# Recognition of the ribosomal silencing factor RsfS by a nanobody

RsfS is a bacterial protein that binds the large ribosomal subunit and keeps it from joining the small one. The target here is RsfS from Bacteroidota, and the binder is a nanobody (VHH). All structures and effects on binding are computed estimates, presumably reasonable but never measured.

Target sequence: MNDKTRTLTDAIVRAMQDKKAARIVSLDLGSLDGSICDTFVICNADSTTQVAAIAAGVEEGTVKELGEKPWRVQGLDNALWVAMDYGDVMVHVFQTEMRDFYRLEELWADAPATEYTSEY

Starting nanobody: EVQLVESGGGLVKPGGSLRLSCAASGFNFSASPMAWFRQAPGKEREFVSAIDIRDSAYYADSVKGRFTISRDNAKNSLYLQMNSLRAEDTAVYYCARLTPGFGDSYELLASYWGQGTLVTVSS

The predicted pose of the binder on its target:
Amino acid sequence: MNDKTRTLTDAIVRAMQDKKAARIVSLDLGSLDGSICDTFVICNADSTTQVAAIAAGVEEGTVKELGEKPWRVQGLDNALWVAMDYGDVMVHVFQTEMRDFYRLEELWADAPATEYTSEY
Amino acid sequence: EVQLVESGGGLVKPGGSLRLSCAASGFNFSASPMAWFRQAPGKEREFVSAIDIRDSAYYADSVKGRFTISRDNAKNSLYLQMNSLRAEDTAVYYCARLTPGFGDSYELLASYWGQGTLVTVSS
């Protein structure tokens, strides 16, 4: 993981923590064959209102700290699964039941994972 | 170069069975989640089943209990056993490799696709 990717990931995680996101995890995917990104950052919240607030908070935080905007965002209409594309880092904010249904991080279960506290 | 080649499609009567195969090459097969999708005429492509790198299986509700995904890492092959086939299972079935990327669906994570194999369920 290069310094730029680490700096961006840390800013995303801080924004998630500030918005009280649950189960914050980063996955190091950079060594995988055919991977188009280095890192997933995944979290969830119980309500779609909180999911939308977390996604907005992530964008606000990365702009404030780093001047970085996501290139594209998808899923905000229903806020059940919001994806935010930062190039080498992909942010995934799930409503809790949707996270449990899709089990996105388990698809690449051998990827190195870092777990973050919701109060950090 | 990534290649995915499906086979095993054909014509079958309702209640019958088929086994689809997907021969994979050009990537680390055992380290890749794999999936089956299908597209019926005039409809959007839909998720059918996936298998993660620990061989845990995922199924669309419409196929649970009837279809079984599996793979053989020694042969670089993905399989879909389809039992109790119904007319609504008629579609072109695609093998796909899931890769990390942007998207809010399994289809958007599918970066490499085969050409498809036709399954027709008809009297």
């Amino acid at each position: 993981m290069n310094d730029k990717t680490r700096t961006l990931t840390d800013a995303i995680v801080r924004a998630m923590q500030d918005k009280k996101a649950a189960r914050i995890v980063s996955l190091d995917l950079g060594s995988l064959d055919g991977s188009i990104c280095d890192t997933f950052v995944i979290c969830n919240a119980d309500s779609t209102t909180q999911v939308a607030a977390i996604a907005a908070g992530v964008e606000e935080g990365t702009v404030k700290e780093l001047g970085e905007k996501p290139w594209r965002v998808q899923g905000l209409d229903n806020a059940l699964w919001v994806a935010m594309d930062y190039g080498d880092v992909m942010v995934h904010v799930f409503q809790t039941e949707m996270r449990d249904f899709y089990r996105l991080e388990e698809l690449w279960a051998d990827a190195p994972a870092t777990e973050y506290t919701s109060e950090y | 170069e990534v290649q995915l080649v499906e086979s095993g499609g054909g014509l079958v009567k309702p209640g019958g069975s088929l086994r689809l195969s997907c021969a994979a090459s050009g990537f680390n097969f055992s380290a890749s989640p794999m999936a089956w999708f299908r597209q019926a005429p005039g409809k959007e492509r839909e998720f059918v089943s996936a298998i993660d790198i620990r061989d845990s299986a995922y199924y669309a509700d419409s196929v649970k209990g009837r279809f079984t995904i599996s793979r053989d890492n020694a042969k670089n092959s993905l399989y879909l056993q389809m039992n109790s086939l119904r007319a609504e299972d008629t579609a072109v079935y695609y093998c796909a490799r899931l890769t990390p990327g942007f998207g809010d669906s399994y289809e958007l994570l599918a970066s490499y696709w085969g050409q498809g194999t036709l399954v027709t369920v008809s009297s």

Residues are numbered sequentially along each chain, without an antibody numbering scheme.

The site combines a sheet face, including target R72, Q74, W81, A83 and M90, with a partly helical stretch from target F101 to D110. Initially, the nanobody's CDR3 loop lies across the sheet and CDR2 meets the helical stretch, with CDR1 alongside. Each trial mutates the baseline, meaning the best design so far, and is judged against it.

## 1. R54->K and Y58->D

The predicted affinity conferred by R54->K and Y58->D trails far behind that of the starting design. In the baseline, these CDR2 residues rest on the target, R54 against target A109 and Y58 against target R103 and L107. The mutant cannot be placed reliably, so its contacts are unknown. Added negative charge near target E106 may be unfavorable, but the mutations cannot be judged separately. Neither is kept.

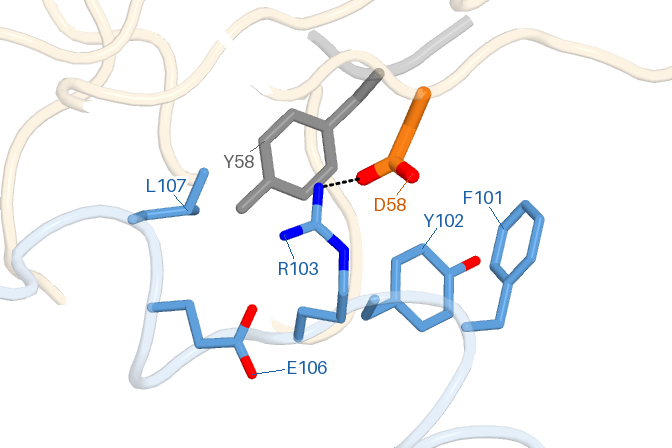
Binder Y58->D beside target R103, E106 and L107, with the old side chain in gray, the new one in orange and target residues in blue. Only one of the repeated predictions is pictured each time, with dashes for its possible hydrogen bonds; the text counts only contacts that most of the models share.

## 2. I53->Y and F102->I

The mutations are I53->Y and F102->I, and the modelled hold on the target is much looser. Binder I53 normally makes a backbone-to-backbone hydrogen bond with target L107 and lies against W108, A109 and D110. Binder F102 covers the sheet at target R72 to Q74, A83 to D85 and M90. No dependable arrangement emerges for the mutant, which is set aside. Tyrosine may crowd its surroundings, or branched isoleucine may substitute poorly for a flat ring.

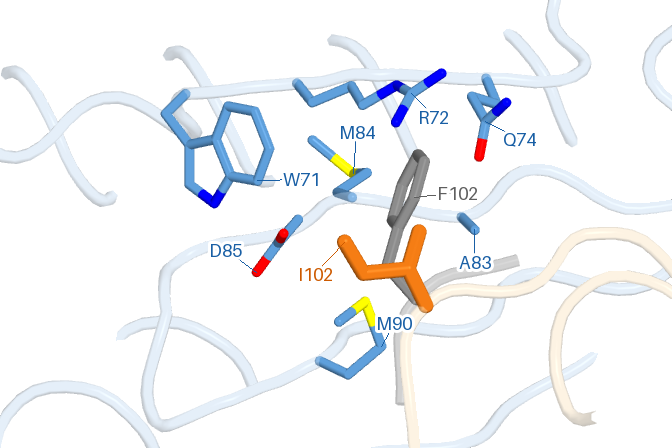
Binder F102->I with target R72, Q74, A83, D85 and M90.

## 3. S56->Y

The expectation is that S56->Y leaves binding about unchanged. The CDR2 serine only grazes target R103, whereas tyrosine packs against it. Meanwhile, binder A57 loses its backbone hydrogen bond to that arginine, and binder D52 no longer sits close to the like charge of target E106. These gains and losses may cancel, and the baseline stands.

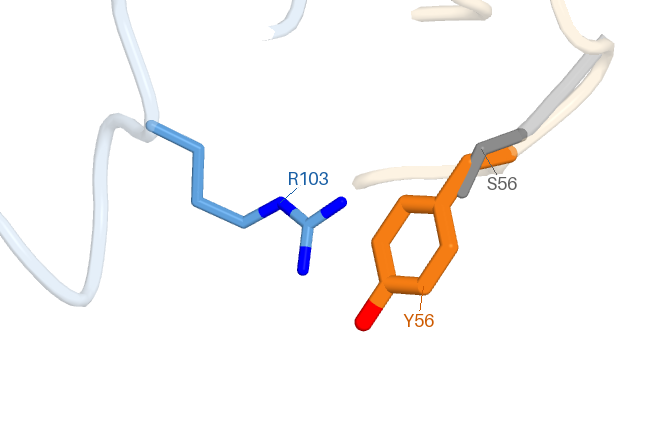
Binder S56->Y beside target R103.

## 4. F27->L and P33->Y

What F27->L and P33->Y do, in essence, is sharply reduce predicted binding. In the baseline's CDR1, F27 has only glancing contact with target D33, while binder P33 fits against target L107 and W108. The mutant's position on the target is uncertain. A plausible inference is that tyrosine is too large for the proline's space, although F27->L may also disturb the loop. Both are dropped.

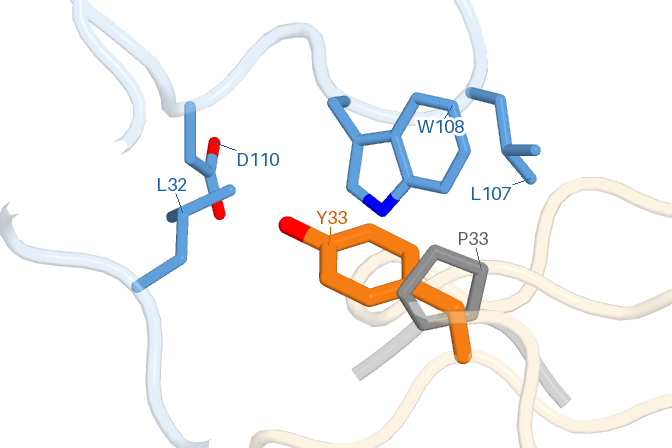
Binder P33->Y with target L32, L107, W108 and D110.

## 5. N28->T and D104->S

The computed affinity conferred by N28->T and D104->S exceeds that of the baseline. Binder residue 28 gives up its backbone hydrogen bond to target D33. In CDR3, serine preserves the aspartate's hydrogen bond to target Q74 and its packing on target W81, and adds a backbone hydrogen bond to Q74. A small, neutral side chain may seat the loop better on the sheet, though neither mutation is tested alone. Both enter the baseline.

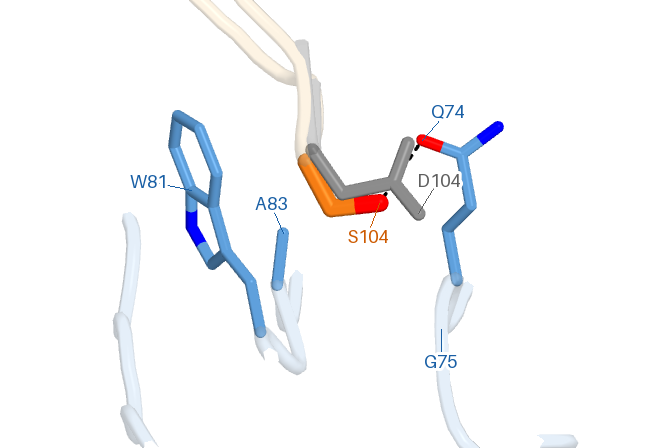
Binder D104->S with target Q74, G75, W81 and A83.

## 6. D52->G and Y58->N

With D52->G and Y58->N, the predicted hold on the target is tighter. Binder D52 presses on target E106 and L107, bringing like charges together, whereas glycine is uncharged and scarcely reaches either. Binder residue 58 exchanges packing on target Y102, R103 and L107 for a hydrogen bond to the backbone of target F101. Relief of repulsion, the new bond or both could explain the gain. The pair is carried forward.

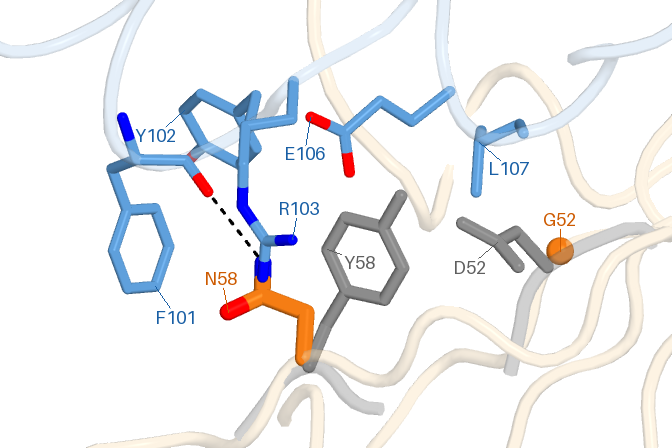
Binder Y58->N and D52->G with target F101, Y102, R103, E106 and L107.

## 7. P33->A and A57->T

P33->A and A57->T are expected to leave binding much as it is. Alanine at binder position 33 retains the packing on target L107 and W108. Threonine at 57 retains the hydrogen bond to target R103, which uses the binder's backbone and so needs no particular side chain. Binder S56 gains a hydrogen bond to the backbone of target E106, and binder L98 meets target L107, without evident benefit. Neither mutation is adopted.

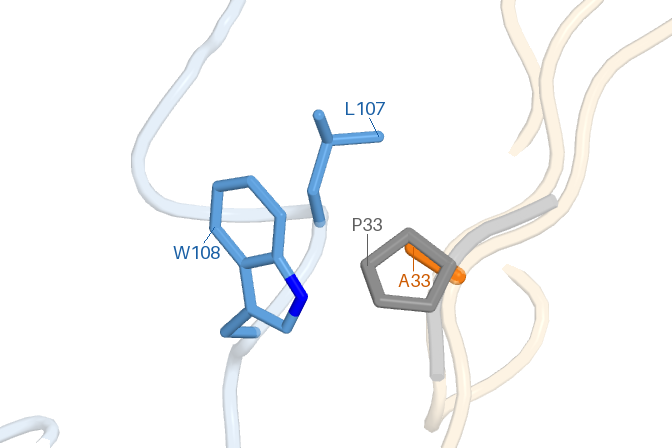
Binder P33->A beside target L107 and W108.

## 8. A31->G

In effect, A31->G leaves modelled binding as it was. Both alanine and glycine at this CDR1 position merely brush target W108, suggesting that the methyl group contributes little to recognition. The baseline keeps alanine.

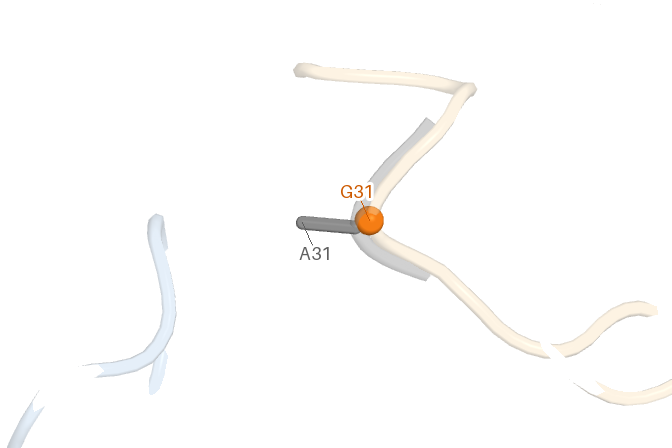
Binder A31->G, with no target residue close enough to be drawn.

## 9. N58->V and S111->M

The predicted affinity conferred by N58->V and S111->M falls below that of the baseline. Valine packs on target F101 but lacks the amide with which asparagine bonds to that residue's backbone. Methionine reaches target I36, where binder S111 has no lasting contact, and binder Y106 gains packing on target W81. The extra nonpolar contact may fail to repay the lost hydrogen bond, or methionine may carry its own cost. The pair is discarded.

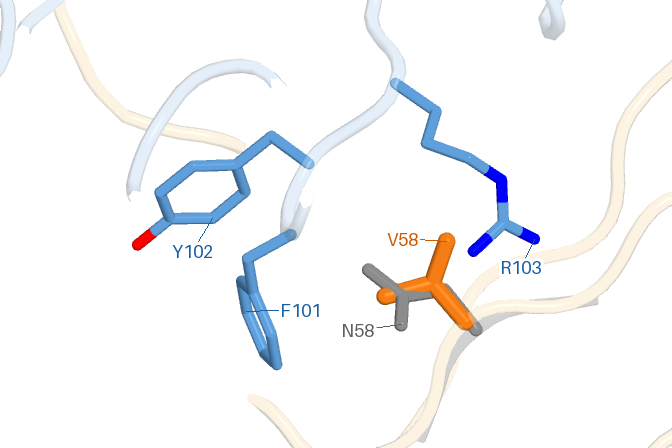
Binder N58->V with target F101, Y102 and R103.

## 10. S105->V

The mutation is S105->V, and the computed hold on the target is far looser. Either side chain at this CDR3 position only skims target W81. Elsewhere, binder F102 loses contact with target M84, while binder S56 gains hydrogen bonds to target R103 and E106. These contacts do not explain so large a loss, though branched valine might alter the loop's shape. Serine stays.

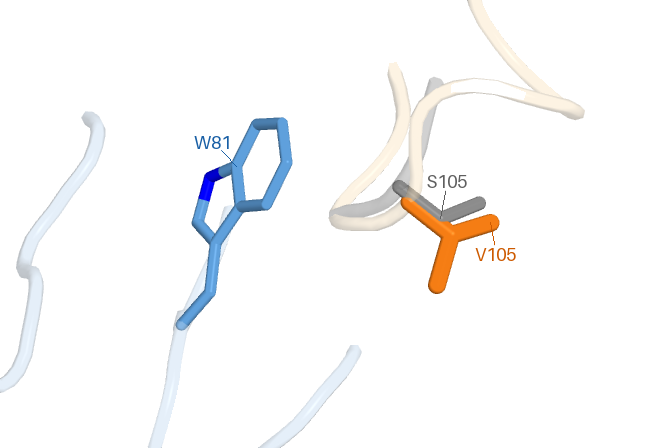
Binder S105->V beside target W81.

## 11. I53->L and S104->D

The prediction is that I53->L and S104->D weaken binding greatly. Leucine preserves the isoleucine's backbone bond to target L107 and its packing on target W108 and D110. Aspartate still meets target Q74 and W81, but a side-chain hydrogen bond to Q74 replaces the backbone one. This agrees with trial 5 in suggesting a preference for serine, although leucine's different shape may share the cost. The baseline is retained.

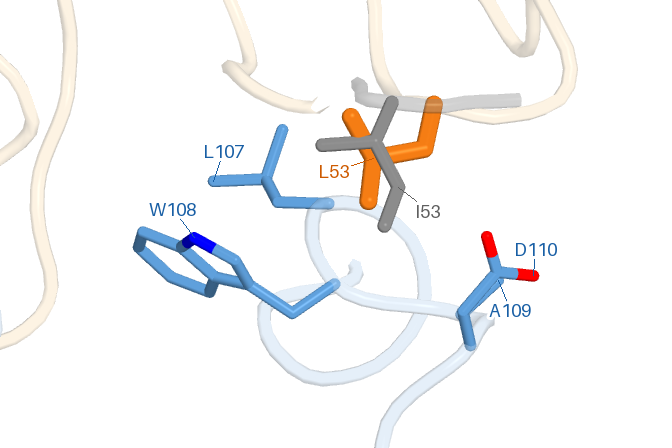
Binder I53->L with target L107, W108, A109 and D110.

## 12. Y106->L

What Y106->L does is boost predicted binding. The CDR3 tyrosine bonds to the backbone of target Y102 and lies against target Y102 and L107, while leucine keeps only the packing on Y102. The gain belongs to this mutation, yet the contacts do not account for it. A smaller, wholly nonpolar side chain may simply fit this hydrophobic surface with less strain. Leucine joins the baseline.

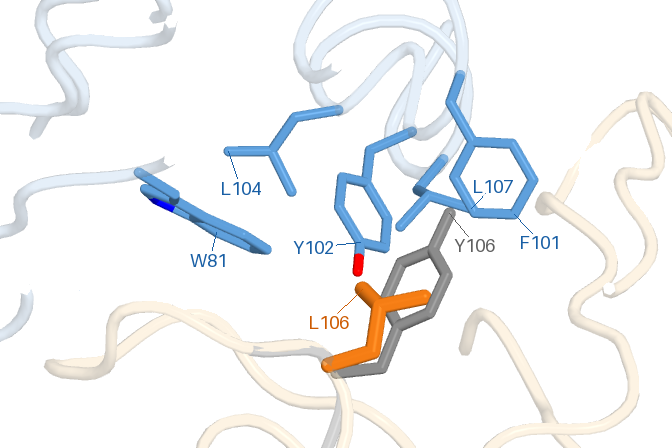
Binder Y106->L with target W81, F101, Y102, L104 and L107.

## 13. A50->N

The modelled affinity conferred by A50->N roughly equals that of the baseline. Binder A50, in CDR2, has no persistent contact with the target, and asparagine just reaches target L107. A leucine side chain offers an amide no hydrogen-bonding partner, so there is probably little to gain. The mutation is not kept.

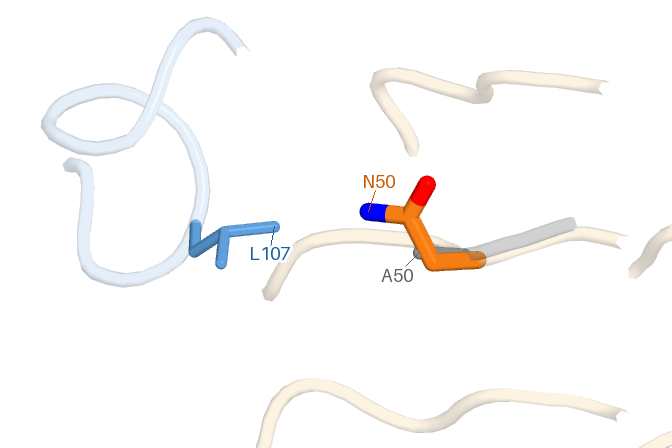
Binder A50->N near target L107.

## 14. A50->V

With A50->V, the predicted hold is neither appreciably tighter nor looser. Unlike alanine, valine packs against target L107. Binder T28 also gains a backbone hydrogen bond to target D33, and binder N58 and L98 settle against target F101 and W108, respectively. Added contact evidently need not improve a design. Position 50 appears tolerant of modest changes, and alanine remains.

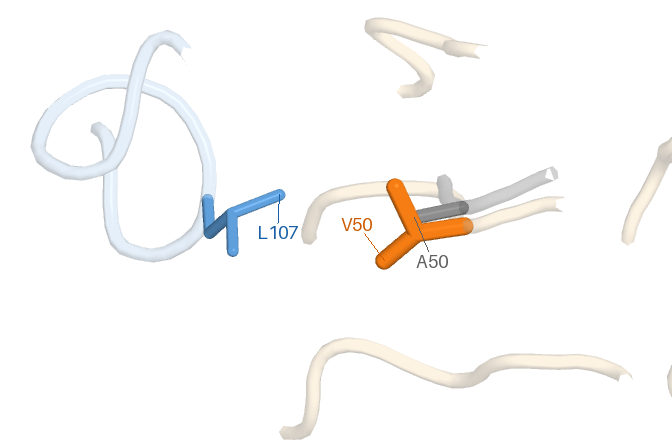
Binder A50->V near target L107.

## 15. G52->V and F102->M

G52->V and F102->M are expected to weaken binding severely. Valine packs on target L107, which glycine hardly touches, but neighboring binder I53 loses its backbone bond to L107 and its contact with target W108. Binder R54 also leaves target A109. Methionine covers much of the phenylalanine's patch but misses target V73 and M84. Displacement of CDR2 and poorer coverage of the sheet may both contribute. Neither mutation is retained.

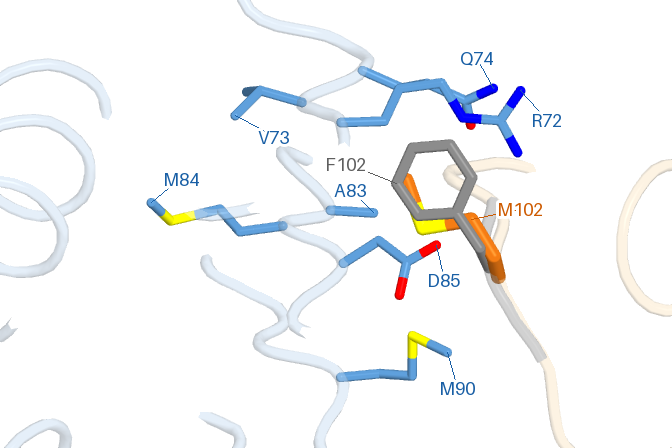
Binder F102->M with target R72, V73, Q74, A83, M84, D85 and M90.

## 16. S104->G and L108->D

The net effect of S104->G and L108->D is to reduce computed binding. Glycine loses the serine's backbone hydrogen bond to target Q74 and makes only faint contact with target Q74, W81 and A83. Aspartate forms a hydrogen bond to Q74, which binder L108 only grazes. That bond may be insufficient compensation for a more flexible, less closely seated CDR3. The baseline is unchanged.

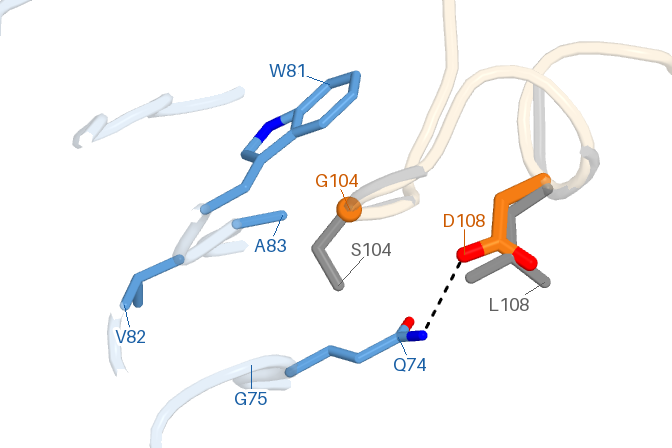
Binder S104->G and L108->D with target Q74, W81 and A83.

## 17. Y59->M and F102->T

The predicted affinity conferred by Y59->M and F102->T lies far below that of the baseline. Binder residue 59 has marginal contact with target F101 before and after. Threonine at binder position 102 replaces broad aromatic packing with light touches on target I36, R72, Q74, D85 and M90, and binder S104 loses its backbone bond to Q74. Removal of the ring is the likelier cause, though it is not isolated. Both mutations are dropped.

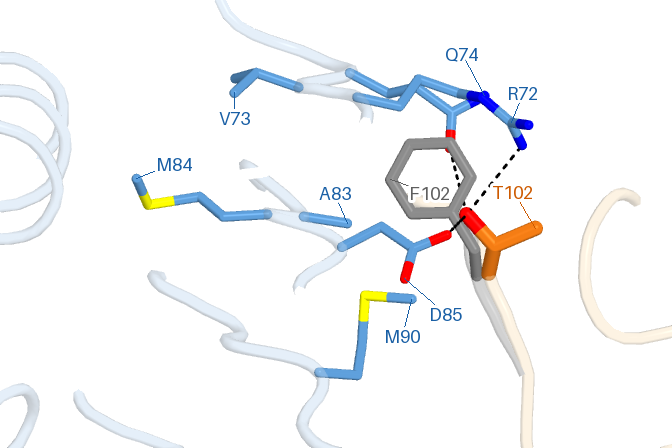
Binder F102->T with target R72, Q74, A83, D85 and M90.

## The final design and the preferences of the site

The best design is that of trial 12, carrying N28->T, D52->G, Y58->N, D104->S and Y106->L. It is predicted to bind far better than the start, and its interface is modelled with confidence.

Final nanobody: EVQLVESGGGLVKPGGSLRLSCAASGFTFSASPMAWFRQAPGKEREFVSAIGIRDSANYADSVKGRFTISRDNAKNSLYLQMNSLRAEDTAVYYCARLTPGFGSSLELLASYWGQGTLVTVSS

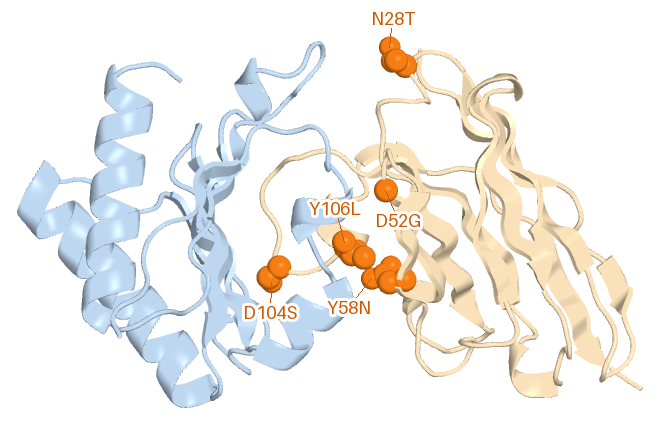
The whole final complex, with the target in pale blue, the binder in pale orange and side chains that differ from the start as orange spheres.

On the sheet, the predictions favor phenylalanine at binder position 102, spread over the patch around target A83 and M90. Every design replacing it fares far worse, although each carries a second mutation. Serine appears to suit position 104, beside target Q74 and W81, and is strongly preferred to valine at 105. At 106, leucine is favored over tyrosine against target Y102. Binder P100 and L109, never varied, add nonpolar packing around target F40 and W81, respectively.

Along the helical stretch, the favored design relies on hydrogen bonds involving backbone atoms: binder I53 with target L107, binder A57 with target R103, and binder N58 with target F101. Glycine at binder position 52 and asparagine at 58 are favored as a pair. A compact proline or alanine at 33 fits target L107 and W108. Binder R54 forms a salt bridge with target D110, and framework F47 rests on target F101.

The predictions argue, mostly through paired mutations, against acidic residues at binder positions 52, 58 and 104, added bulk at 33 and 52, and glycine at 104. They favor closely fitting loops with their backbone hydrogen bonds to target Q74 and L107 intact, and give little reward for extra contacts at the margins.